# Side-chain replacements in a minibinder against a bacterial endonuclease

The target is a bacterial endonuclease of the thermonuclease family.

Target sequence: MKISKKQIKLLIALLKDPRKFLIALFLFTFAYILNYDSGSYINAKVSRVVDGDTIEAKFEDEELKIRLFGIDAPESDQAYGKMAAQFLNAIVLNKEVVLNVKDEDKYGRILAIVYLNDKDINQVMVKNGFAWAYEHYSDLYVNEQNYAKENKKGLWVDENPIEPYKWRKQIRLK

Starting binder sequence: SESDEVRRIAYDWAKDEREETIAEVRRVTNSDEGGTLGGRRRKRRRLRSLASQLPLVTSLYLKFKAEVDALDQ

All structures and binding effects described here are computed rather than measured, so however plausible they look, they remain predictions.

## Mutant 1: L56->M

Problem: In the starting design, our first template, L56 on the binder's second helix rests against target residues L116 and N117. What happens when this branched side chain gives way to methionine?

Solution: The mutant is predicted to bind far better and becomes the template. M56 keeps both contacts and also reaches the target's K119. Methionine is longer and more flexible than leucine, which probably lets it follow the target's loop and lie against the hydrocarbon part of that lysine.

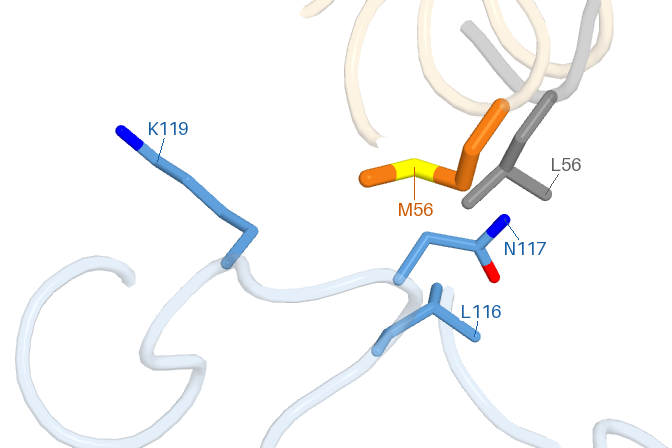
L56->M beside target residues L116, N117 and K119, with the old side chain in gray, the new one in orange and the target's residues in blue. Dashes in these pictures mark polar contacts in a single prediction; some don't hold up in repeat predictions, and the text doesn't count them.

## Mutant 2: P55->A

Problem: The binder's P55, in helix 2, makes no lasting contact with the target. Can an alanine here matter?

Solution: The replacement is predicted to strengthen binding and is carried forward. A55 has no lasting target contact either, but the binder's S52 gains a hydrogen bond to target N117. Proline lacks the amide hydrogen that helices use for their backbone bonds, so alanine may steady this stretch and position its neighbours better.

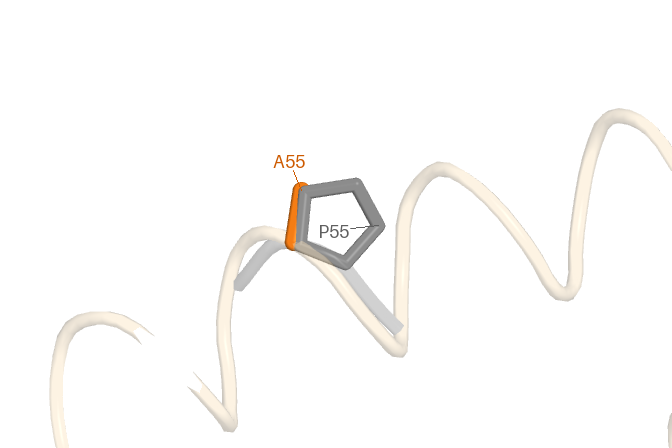
P55->A, with no target residue near enough to be drawn.

## Mutant 3: M56->L

Problem: The template's M56 touches target L116, N117 and K119. With alanine now next door, what does a return to leucine do?

Solution: The modelled interaction gets much weaker, so M56 stays. Leucine reaches only L116 and N117, and the binder's Q53 loses its contact with target D118. Methionine's extra reach seems to count whether position 55 holds proline or alanine.

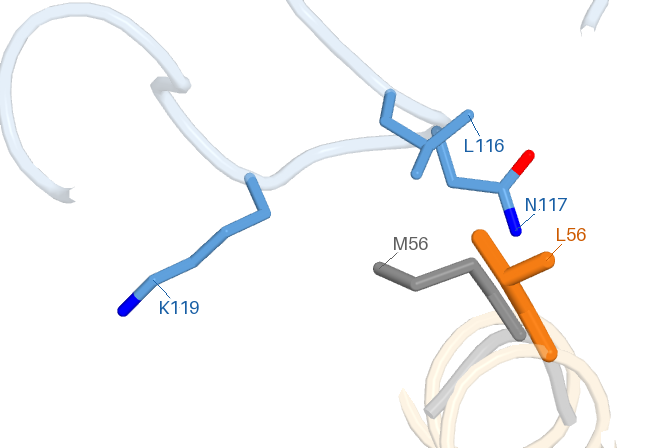
M56->L with target residues L116, N117 and K119.

## Mutant 4: M56->A

Problem: Alanine cuts the binder's M56, which spans target L116, N117 and K119, down to a methyl group. How does the design respond?

Solution: It is predicted to bind far worse, and the template is unchanged. A56 only grazes N117, and the binder's S52 loses its hydrogen bonds to that residue. A new hydrogen bond from binder Q53 to target D118 apparently cannot make up for these losses.

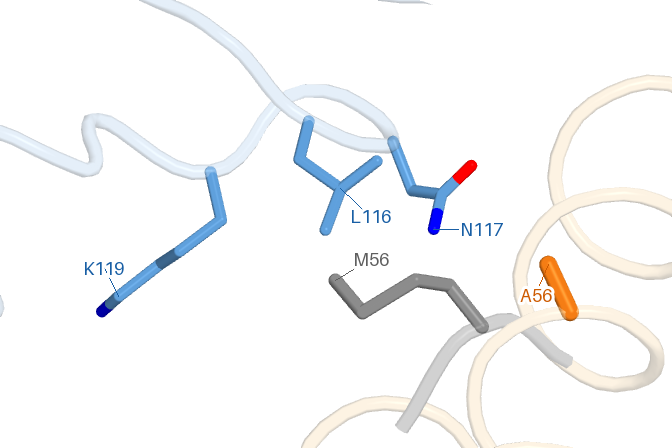
M56->A with target residues L116, N117 and K119.

## Mutant 5: A10->L + V25->L

Problem: Both replacements lie in the binder's first helix, where A10 touches target F87 and V25 has no consistent partner on the target. What follows from putting leucine at both?

Solution: Together they are predicted to strengthen binding, and both enter the template. L10 contacts F87, A90 and I91 on a target helix, while L25 still has no consistent partner. The binder's S52 gives up its backbone hydrogen bond to target N117. Fuller coverage of the hydrophobic patch by L10 is a reasonable explanation, but neither replacement is tested alone, so the credit cannot be assigned.

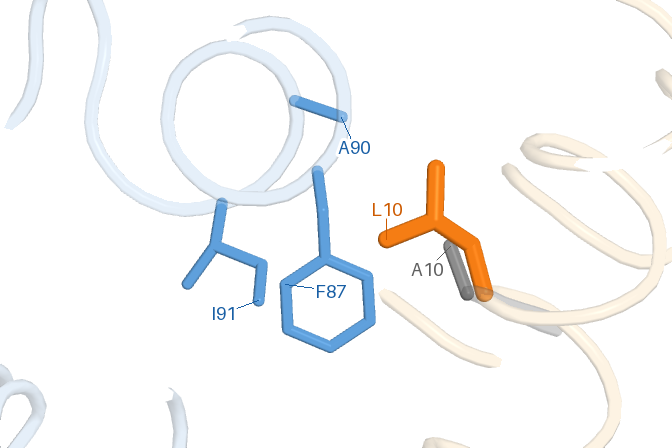
A10->L with target residues F87, A90 and I91.

## Mutant 6: S52->N

Problem: S52, in binder helix 2, forms a hydrogen bond with target N117. Does asparagine, with its larger amide group, change the picture?

Solution: Predicted binding stays about the same, and the template keeps serine. N52 lies against N117, makes a backbone hydrogen bond to it and also bonds to target D118. The binder's Q53 gains a backbone hydrogen bond with N117 and a contact with target K119, but binder S49 loses its bond to D118. Polar groups must shed water to pair up, which may be why the rearranged network brings no net gain.

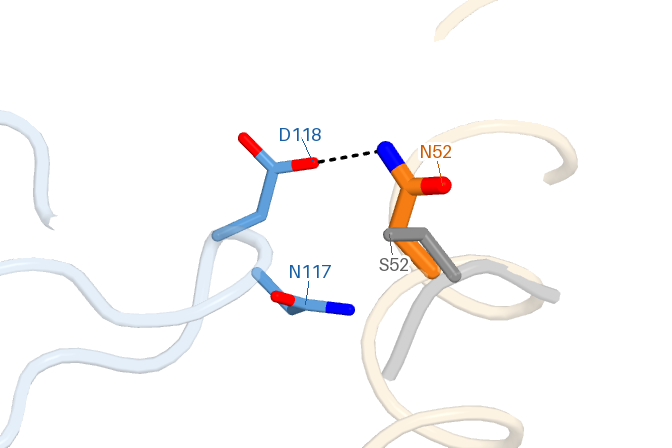
S52->N with target residues N117 and D118.

## Mutant 7: M56->R

Problem: Arginine is long and flexible like methionine, but positively charged. How does it fare in place of the binder's M56, against target L116, N117 and K119?

Solution: This replacement is predicted to weaken binding greatly and is dropped. R56 cannot be placed reliably in the model, so there are no contacts to interpret. One possibility is that its charge is poorly tolerated between the hydrophobic L116 and the positive K119.

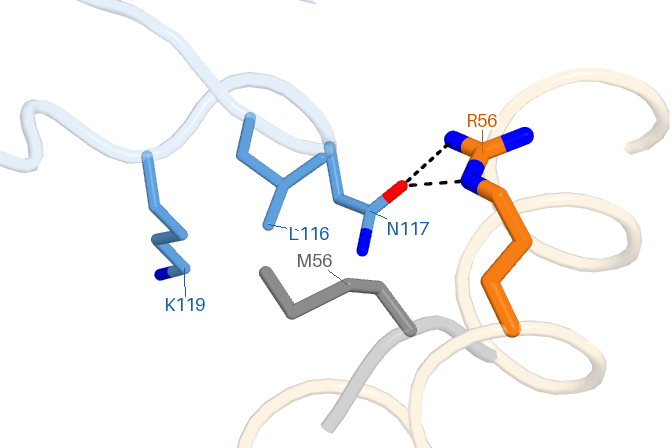
M56->R with target residues L116, N117 and K119.

## Mutant 8: E2->A

Problem: Near the start of binder helix 1, E2 leans on target M83. What is the effect of trimming it to alanine?

Solution: The modelled interaction is essentially unchanged, and E2 remains. A2 just brushes target Q86, while binder S3 gains a backbone hydrogen bond to Q86 and binder Q53 meets target K119. Either the glutamate contributes little or the new contacts offset its loss.

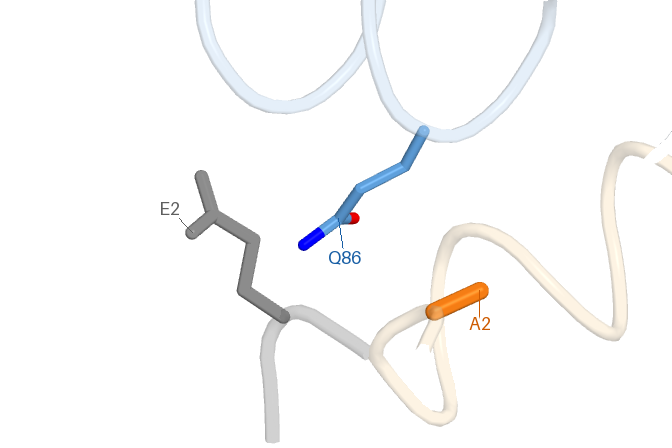
E2->A near target Q86, with the old binder laid onto the new pose.

## Mutant 9: E2->S + S52->I

Problem: The binder's E2 touches target M83, and its S52 hydrogen-bonds to target N117. What if the first becomes small and polar, and the second branched and hydrophobic?

Solution: The double mutant is predicted to bind much worse, and neither replacement is kept. S2 makes only glancing contact with target M83 and Q86. I52 sits against N117 without the hydrogen bond, and binder Q53 picks up target K119. Since position 2 tolerates alanine, suspicion falls on the isoleucine, though this pairing cannot establish it.

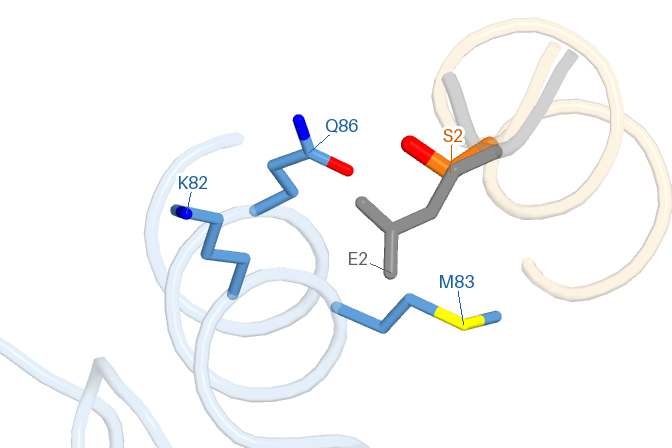
E2->S with target residues K82, M83 and Q86.

## Mutant 10: E5->K

Problem: E5 in binder helix 1 also lies against target M83. Does reversing its charge make a difference?

Solution: Predicted binding hardly moves, so the template retains E5. K5 touches M83 as the glutamate does. The contact probably relies on the methylene groups common to both side chains, with the charged tip mattering little.

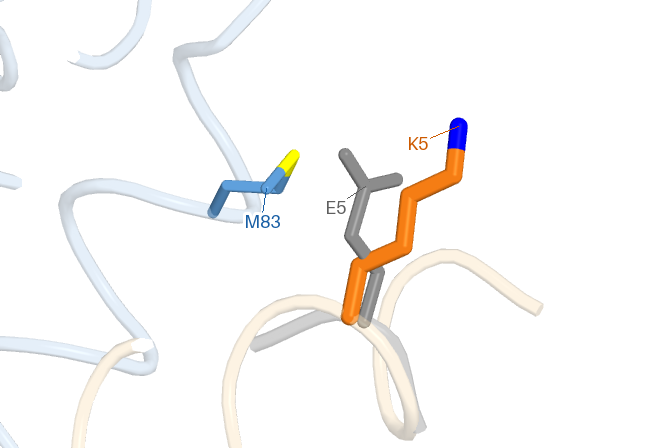
E5->K with target residue M83.

## Mutant 11: E2->F

Problem: What happens when the binder's E2, which rests on target M83, is exchanged for a large aromatic residue?

Solution: The modelled interaction gets weaker, and the mutant is set aside. F2 leaves M83 for target Q86, N89 and A90. In binder helix 2, S49 gains contact with target D118, and S52 gains a backbone hydrogen bond to target N117. These added contacts do not explain the decline.

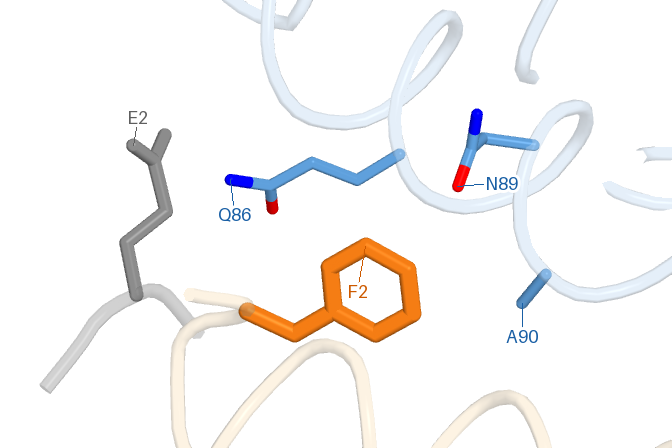
E2->F with target residues Q86, N89 and A90, the old binder laid onto the new pose.

## Mutant 12: S3->Q

Problem: S3, in binder helix 1, only skims target Q86. What does the longer glutamine do from here?

Solution: The mutant is predicted to bind about as well as the template, which keeps S3. Q3 also does no more than skim Q86, suggesting that this position is too peripheral for extra length to count.

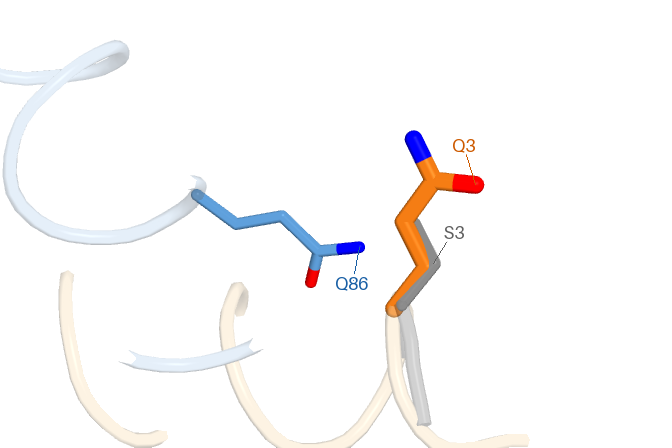
S3->Q with target residue Q86.

## Mutant 13: F64->W

Problem: The ring of F64, in binder helix 2, sits on target A90. How does tryptophan's double ring compare?

Solution: Tryptophan is predicted to weaken binding sharply, so F64 stays. W64 still touches A90, but binder Q53 loses target D118 and binder M56 loses target K119. The larger ring may nudge helix 2 out of position, loosening its hold on the target's loop a few turns away.

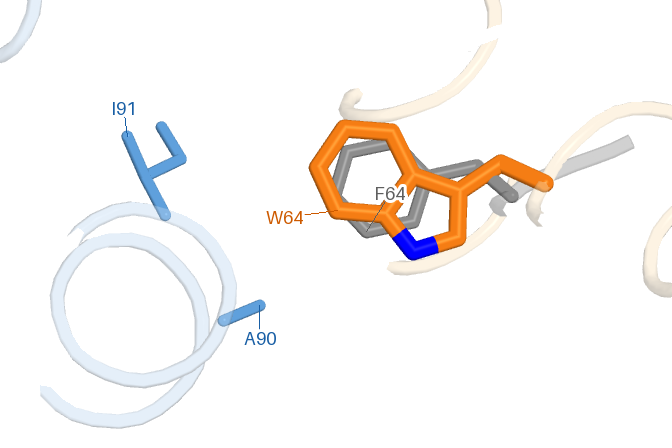
F64->W with target residues A90 and I91.

## Mutant 14: S52->P

Problem: The binder's S52 offers a hydrogen bond to target N117. What comes of placing a rigid proline here?

Solution: The modelled interaction becomes far weaker, and serine is retained. P52 scarcely meets N117. Also lost are the contacts of binder Q53, M56 and W13 with target D118, K119 and N128, respectively. Proline removes the hydroxyl and probably distorts the helix. The pattern at position 52 fits a preference for a polar side chain, which serine and asparagine have and isoleucine and proline lack.

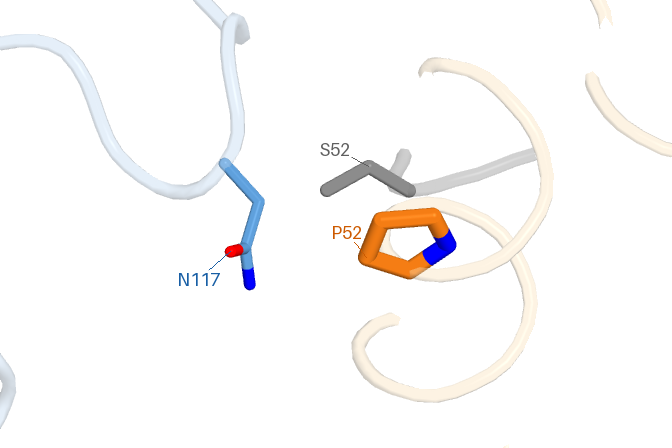
S52->P with target residue N117.

## Mutant 15: E17->M

Problem: E17 in binder helix 1 forms a salt bridge with target K119. What happens if an uncharged methionine takes its place?

Solution: This mutant is predicted to bind far worse and is not adopted. M17 lies against K119, but the salt bridge is gone and the binder's M56 no longer touches the lysine. The glutamate may both complement K119's charge and hold it where M56 can reach it.

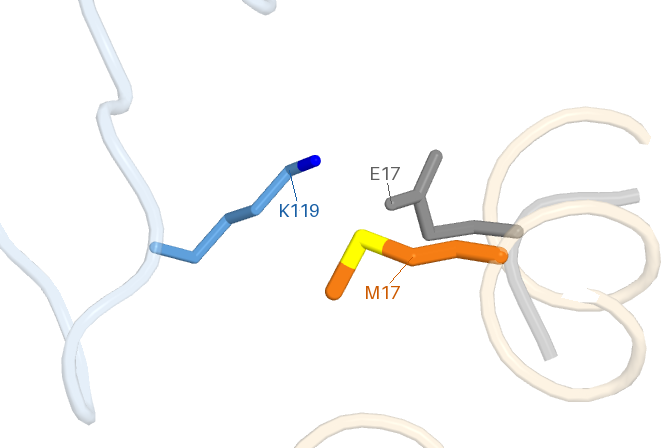
E17->M with target residue K119.

## The final design and what the target wants

The best design overall is mutant 5, which carries A10->L + V25->L + P55->A + L56->M. It is predicted to bind far better than the starting design, and its interface is modelled with confidence.

Final binder sequence: SESDEVRRILYDWAKDEREETIAELRRVTNSDEGGTLGGRRRKRRRLRSLASQLAMVTSLYLKFKAEVDALDQ

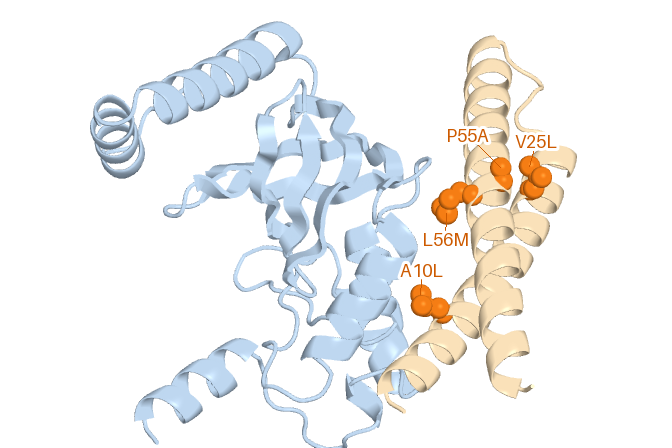
The whole final complex, with the target in pale blue, the binder in pale orange and the side chains that differ from the start as orange spheres.

The predictions favor a binder that covers two neighbouring areas of the target. One is the largely hydrophobic surface of M83, F87, A90, I91, V124 and F130, met by the binder's V6, I9, L10, W13 and F64. Leucine looks suitable at position 10, although it is tested only alongside L25, and phenylalanine is strongly preferred to tryptophan at 64. V6, I9 and W13 are never replaced, so their roles are inferred from contacts alone.

The other area runs from target L116 to K119. Here the predictions favor methionine at binder position 56, a glutamate at 17 to pair with K119, and a hydrogen-bonding serine or asparagine at 52, with binder S49 and Q53 meeting target D118. Alanine is preferred to proline at 55, probably for the sake of the helix.

The models argue against proline at binder positions 52 and 55, a shorter or positively charged side chain at 56, extra bulk at 64 and loss of the salt bridge at 17. Binder positions 2, 3 and 5 accept some changes, but none tried there improves predicted binding, and phenylalanine at 2 weakens it.